Researcher: The target is a bacteriophage T5 Orf172 DNA-binding domain-containing protein from Parabacteroides: MRNMDEENYGIVYALTNPAMPGLVKIGMTSKLEIDQRKNQLYFGSSGVPLPFECVYACKVKDFEKTEKALHIAFAPHRINPNREFFKMEVERVIAILELLGPNNAIKEVEEDLEAGISDQERSARESMKKRAPFSFERMMIPVGAKLNYRDDDSIEIEVAEKNKVIYNGETMSLTAVTRLFKPYVVHPTPYWTYEGNKLSDLWEISLGECCSEE

The starting minibinder has 64 residues: PSPLAREKRAIIERLRRMPKTPELAIAQEIAAFLEVADETAEQLARFAAKIDEIEAEYERRRRQ

Here is the predicted structure of the unmutated complex.
Amino acid sequence: MRNMDEENYGIVYALTNPAMPGLVKIGMTSKLEIDQRKNQLYFGSSGVPLPFECVYACKVKDFEKTEKALHIAFAPHRINPNREFFKMEVERVIAILELLGPNNAIKEVEEDLEAGISDQERSARESMKKRAPFSFERMMIPVGAKLNYRDDDSIEIEVAEKNKVIYNGETMSLTAVTRLFKPYVVHPTPYWTYEGNKLSDLWEISLGECCSEE
Amino acid sequence: PSPLAREKRAIIERLRRMPKTPELAIAQEIAAFLEVADETAEQLARFAAKIDEIEAEYERRRRQ
Repeated sequence: MRNMDEENYGIVYALTNPAMPGLVKIGMTSKLEIDQRKNQLYFGSSGVPLPFECVYACKVKDFEKTEKALHIAFAPHRINPNREFFKMEVERVIAILELLGPNNAIKEVEEDLEAGISDQERSARESMKKRAPFSFERMMIPVGAKLNYRDDDSIEIEVAEKNKVIYNGETMSLTAVTRLFKPYVVHPTPYWTYEGNKLSDLWEISLGECCSEE
Repeated sequence: PSPLAREKRAIIERLRRMPKTPELAIAQEIAAFLEVADETAEQLARFAAKIDEIEAEYERRRRQ
């Protein structure tokens, strides 16, 4: 015999897409829709060039009110009032969802997202993720941390912001400071280390690359 | 104006008074959420505890 309260719970979720960096999709579904596989999130998002990834999903009792409240609270970040996309840091969305409940529905949403995508689409999504905006925070490197130049350990810079450093009292991008030593550099992260680890390696780990280490 | 509604309003006002720095920007999003959401007493207790954490972390960093 089914308990109606158990069948009426909803799932509020946050999705990201590497083809749309800086955007978070905030939506909802129900346990019933997930169990019936009626809500194929990728195929329901016409015109999206890559499959979504779920970054948080929690069970809620009154998901319609909860989703509405989230959309109203984040309204300044909503880019199209007819779509569920918000230009904001995903960490802020996750922090609020964590207050509503634990990440206890993520596997259900992930299974729904993955249910119709091909290996080629999955590979394309992973390839695009390597183009994600650079961030020291994403690598778990705090503001104030010291970085050393690979080819000369005496050269040191300090992390100043999410994606900036201080060198000789000037705040600049990692690319700009690297070009002082390697003109025409395109990818600066192989040239700097944090606690003996190359930033390029730390960045690959932060993108959730395959556990096969290279 | 129930006791729960007064507690919620106090939490919102506490969040609105926080410094408007990037480190505390989430406080304003939490306040905006609470303006429109219906929360239980248990959920409001979780929000209050999170606010205590945010303030403690902010004060800890200021002392460094």

Where is the site?

Modeller: It is a mostly helical target surface, where Ala69, Leu70, Ile72, Ile96, Leu99 and Leu100 lie alongside charged Lys65 and Arg92. Every structure and effect on binding here is computed rather than measured.

Researcher: The starting binder has no reliable placement, so its contacts are unknown. What does R46P do in helix 3?

Modeller: The modelled interaction gets weaker, and placement stays uncertain. Proline may disrupt the helix. The start remains the parent, the best design so far.

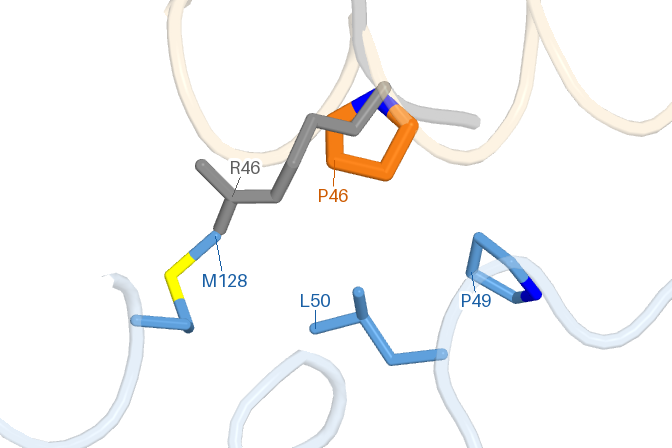
R46P near target Pro49, Leu50 and Met128, with the old binder laid onto the new pose, the old side chain gray, the new one orange and target residues blue. In every panel, a dashed line is a polar contact in that particular model; only those that persist from model to model count as bonds in the text.

Researcher: What about I26L+I30M+V36M, all in helix 2?

Modeller: They are predicted to boost binding, and this design becomes the parent. Leu26 meets target Ala95 and Ile96, Met30 meets target Ile96 and Leu99, and Met36 meets target Ala69 and Ile72. Replacing beta-branched side chains may improve both helix and fit, though no single mutation can be credited.

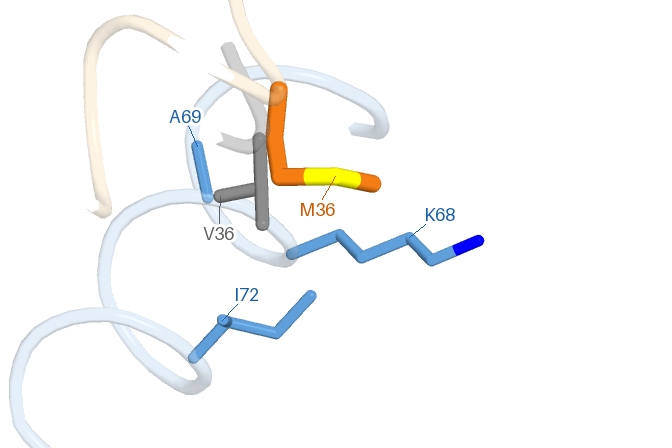
V36M beside target Lys68, Ala69 and Ile72.

Researcher: In helix 2, Ala25 grazes target Arg92, while Phe33 rests against target Thr66, Ala69, Leu70 and Leu100. How does A25W+F33W fare?

Modeller: It is predicted to diminish binding. The binder loses its defined placement, perhaps because one or both tryptophans are too bulky.

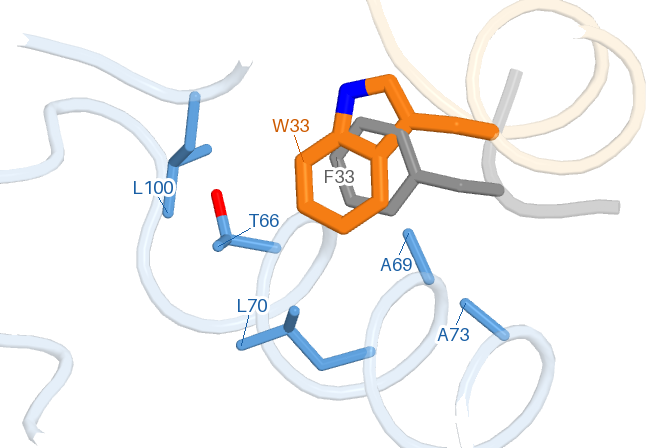
F33W among target Thr66, Ala69, Leu70, Ala73 and Leu100.

Researcher: Phe47 in helix 3 contacts target Leu99. What happens with F47I?

Modeller: The modelled interaction gets much weaker, with no dependable pose. Isoleucine is also hydrophobic, so the ring's shape or reach probably matters.

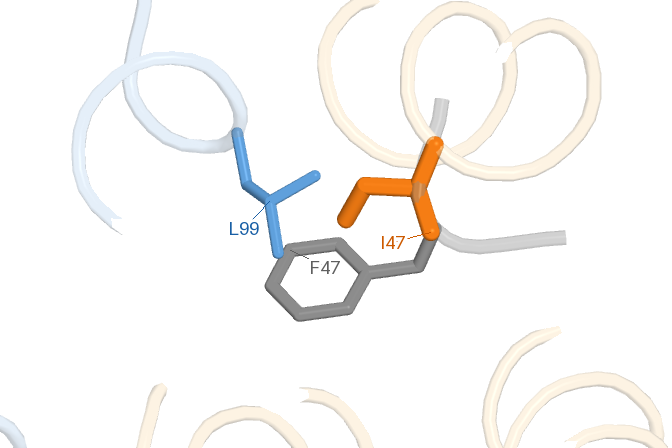
F47I beside target Leu99.

Researcher: L26I+Q43V+F47I also changes Leu26, against target Ala95 and Ile96, and helix 3's Gln43, which hydrogen-bonds to the target's Leu100 backbone. What follows?

Modeller: Predicted binding diminishes sharply, and placement is unresolved. Valine's side chain cannot make that hydrogen bond, but F47I could explain the loss alone.

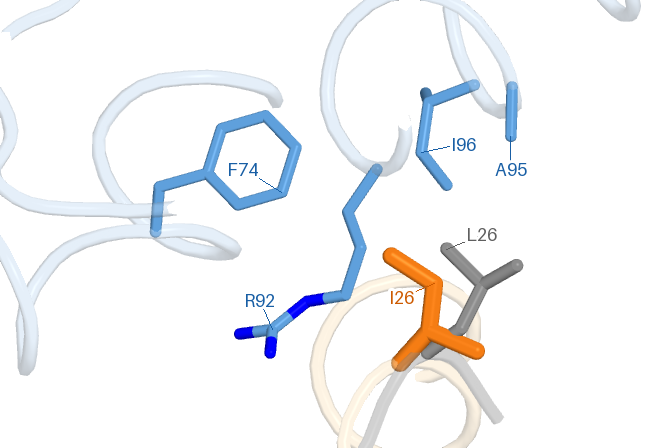
L26I laid onto the parent's pose, near target Phe74, Arg92, Ala95 and Ile96.

Researcher: Neither the binder's loop residue Leu24 nor Ile51 in helix 3 steadily touches the target. What does L24F+I51A do?

Modeller: The modelled interaction gets much stronger, making this the parent. Neither new residue makes steady contact, yet binder Ala25 and Glu29 now settle against target Arg92, and Phe47 reaches target Leu100. The pair may act indirectly, by adjusting how the helices sit.

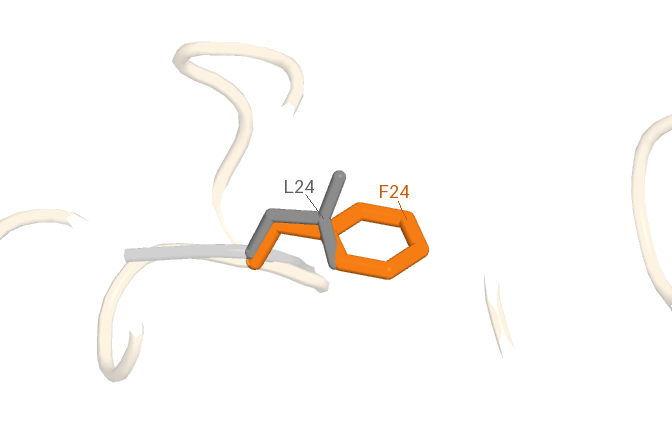
L24F, with no target residue close enough to draw.

Researcher: Loop residue Asp38 forms a salt bridge with target Lys65, and Phe47 covers target Leu99 and Leu100. And D38L+F47R?

Modeller: It is predicted to diminish binding greatly. No clear pose emerges, plausibly because it removes a charge pair and puts a charge against two leucines.

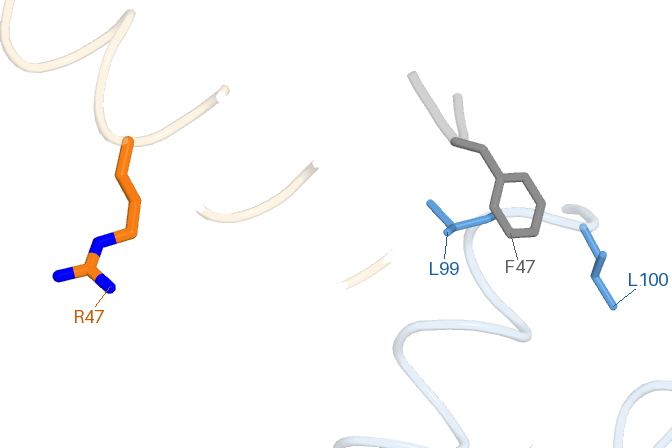
F47R laid onto the parent's pose, beside target Leu99 and Leu100.

Researcher: D38E+R46Y changes that same aspartate and Arg46, which lies against target Leu99 and hydrogen-bonds to the backbone there and at Leu100. The result?

Modeller: A far weaker modelled interaction, without a settled placement. Glutamate keeps the charge but adds length, and tyrosine probably cannot reproduce arginine's hydrogen bonds. Either could be responsible.

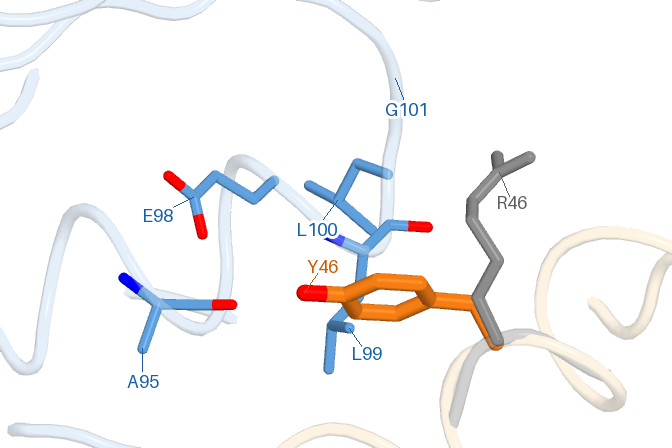
R46Y laid onto the parent's pose, near target Glu98, Leu99, Leu100 and Gly101.

Researcher: Glu29 in helix 2 touches target Phe74, hydrogen-bonds to His77 and forms a salt bridge with Arg92. What of E29D+R46G+F47K, which also alters the binder's contacts at target Leu99 and Leu100?

Modeller: Predicted binding diminishes steeply, leaving no trustworthy pose. Aspartate may fall short, glycine has no side chain to donate hydrogen bonds, and lysine is a poor substitute for a ring. Their shares cannot be separated.

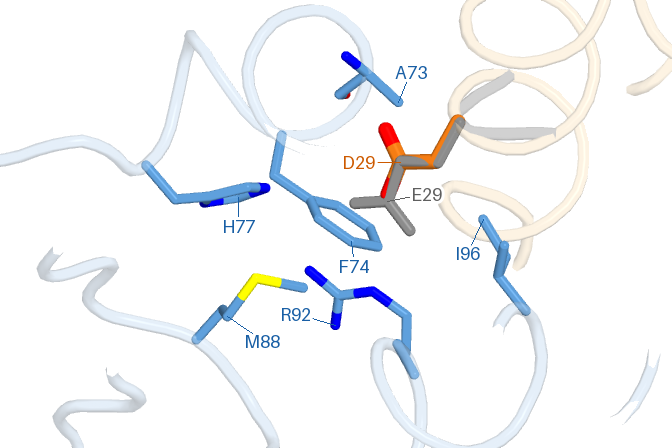
E29D laid onto the parent's pose, near target Phe74, His77 and Arg92.

Researcher: Phe33 now sits among target Thr66, Ala69, Leu70, Ile96 and Leu100. How does F33M compare?

Modeller: The modelled interaction gets much weaker. Methionine keeps only target Leu70, Ile96 and Leu100. Binder Ala25 and Glu29 also lose their packing against target Arg92, as does Gln43 against target Leu100. The broad ring seems to help seat the whole interface.

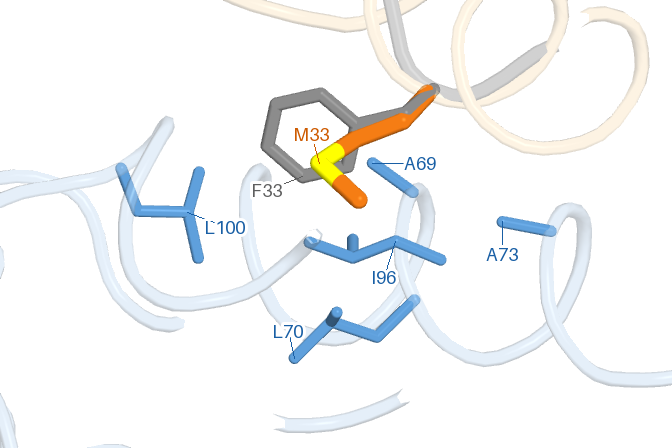
F33M near target Leu70, Ile96 and Leu100, with the old binder laid onto the new pose.

Researcher: And F33E, in that same pocket?

Modeller: It is predicted to diminish binding severely, and the binder cannot be placed reliably. Burying a carboxylate among mostly nonpolar residues is probably costly.

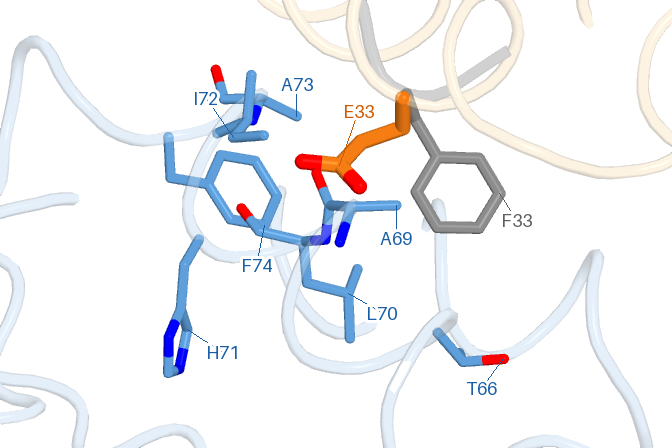
F33E laid onto the parent's pose, near target Thr66, Ala69, Leu70 and Ala73.

Researcher: The binder's loop residue Glu39 has no lasting target contact. What does E39L do?

Modeller: It is predicted to boost binding and is carried into the parent. Leu39 only brushes target Leu100, so the contacts hardly explain the gain.

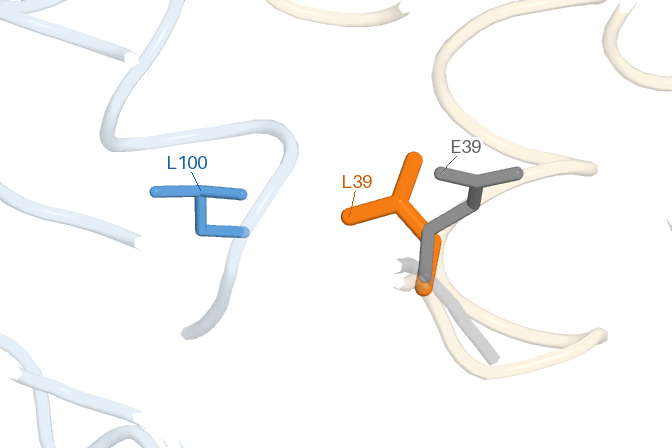
E39L beside target Leu100.

Researcher: Ala25 touches target Arg92, Phe33 fills its pocket, and Asp38 pairs with target Lys65 near the target's like-charged Asp62. What about A25D+F33Q+D38N?

Modeller: The modelled interaction gets far weaker. Asp25 gains a salt bridge to target Arg92, and Gln33 hydrogen-bonds to the target backbone at Thr66 and Leu70. However, Asn38 loses the salt bridge, and Glu29 loses its bond to target His77. The new polar contacts apparently cannot repay these losses and the missing ring.

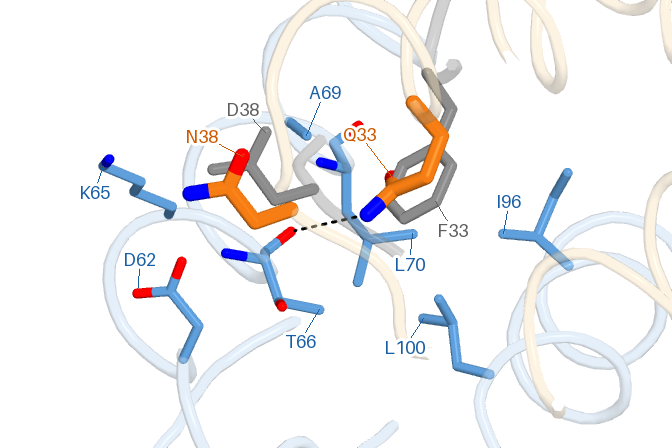
F33Q+D38N near target Asp62, Lys65, Thr66, Ala69 and Leu70.

Researcher: What does E29G do, removing the side chain that meets target Phe74, His77 and Arg92?

Modeller: Predicted binding diminishes. Gly29 merely skims target Ile96. Losing the hydrogen bond and salt bridge is the likely cause, and glycine may also loosen the helix.

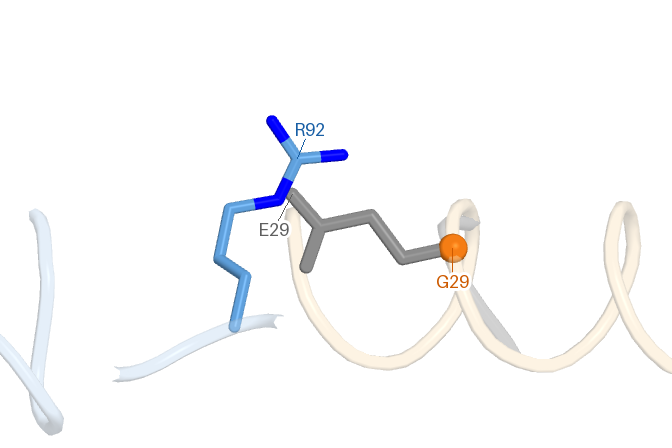
E29G near target Arg92, with the old binder laid onto the new pose.

Researcher: E29R+M36E+F47R changes that glutamate, the methionine on target Ala69 and Ile72, and the ring on target Leu99 and Leu100. How does it fare?

Modeller: The modelled interaction gets much weaker, with no convincing placement. Arg29 may repel target Arg92, while the other mutations bring charges to nonpolar patches.

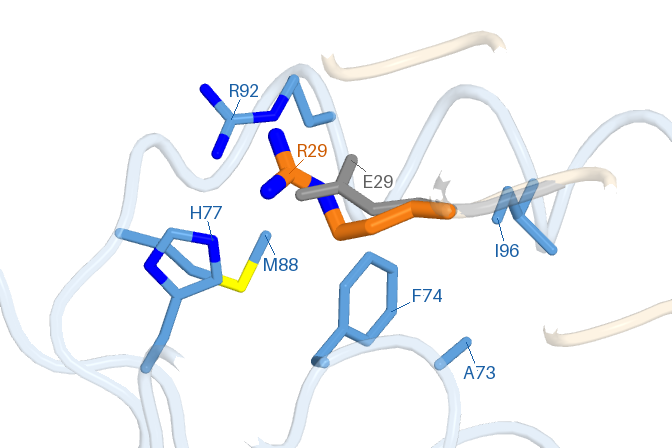
E29R laid onto the parent's pose, near target Phe74, His77 and Arg92.

Researcher: Binder Leu39, Gln43 and Phe47 all border target Leu100. What happens with L39Y+Q43L+F47L?

Modeller: Predicted binding diminishes greatly. Tyr39 makes no steady contact, and both new leucines lean on target Leu99 without reaching Leu100. Binder Phe33 also loses target Thr66, and Lys50 loses target Leu99. Giving up the packing and hydrogen bond at Leu100 probably contributes.

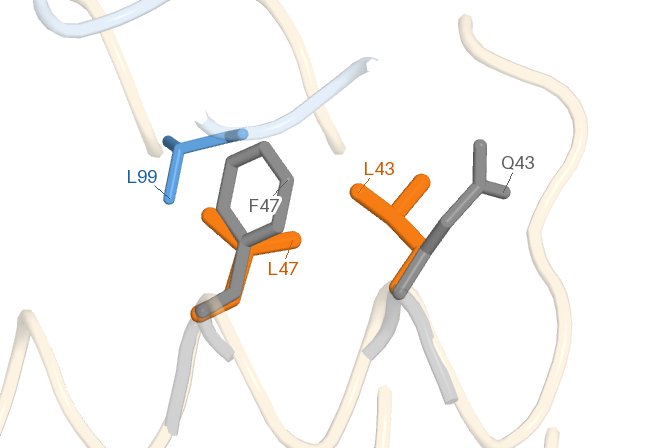
Q43L+F47L beside target Leu99, with the old binder laid onto the new pose.

Researcher: Leu26 lies against target Arg92, Ala95 and Ile96, and Gln43 bonds to target Leu100. And L26Y+Q43W?

Modeller: The modelled interaction gets far weaker. Trp43 keeps the backbone hydrogen bond and touches target Val60 and Leu100, but Tyr26 has no steady contact, and Glu29 loses packing against target Arg92. That suggests a poor fit at position 26, without isolating it.

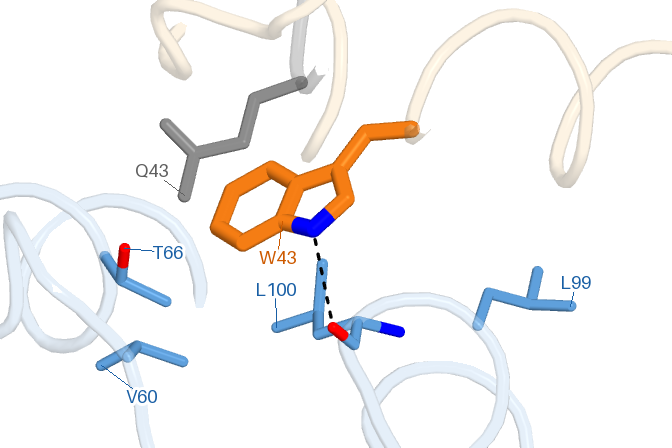
Q43W among target Val60, Thr66, Leu99 and Leu100.

Researcher: Which design ranks best overall?

Modeller: The one carrying L24F+I26L+I30M+V36M+E39L+I51A, with a confidently modelled interface and far stronger predicted binding than the start: PSPLAREKRAIIERLRRMPKTPEFALAQEMAAFLEMADLTAEQLARFAAKADEIEAEYERRRRQ

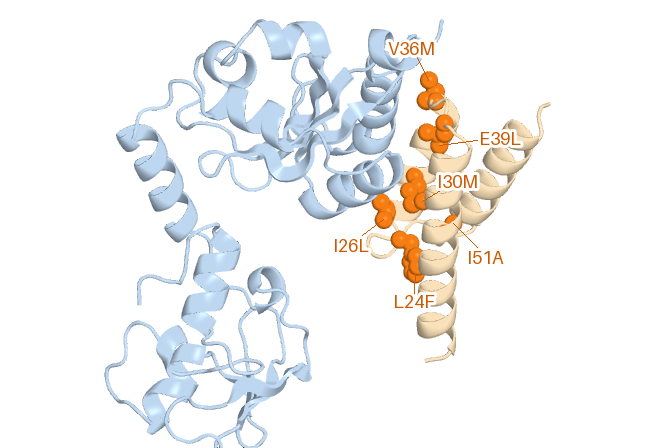
The final complex, with the target pale blue, the binder pale orange and side chains that differ from the start as orange spheres.

Researcher: What does this target want from a binder?

Modeller: The predictions favor a closely fitted hydrophobic face on helices 2 and 3. Phenylalanine suits position 33, among target Ala69, Leu70 and Ile96, and position 47, over target Leu99 and Leu100. Even the nonpolar replacements tried there fare much worse. Binder Leu26, Met30 and Met36, favored as a group, extend that face.

Around it, the favored design keeps polar partners: Glu29 for target His77 and Arg92, Asp38 for target Lys65, and the binder's Gln43 and Arg46 for the target backbone around Leu100. Away from the main contacts, the predictions prefer binder Leu39, and Phe24 together with Ala51.

They argue against charges on the hydrophobic face, proline or glycine at helical contact positions, and assuming that a bigger ring or an extra hydrogen bond makes a better fit.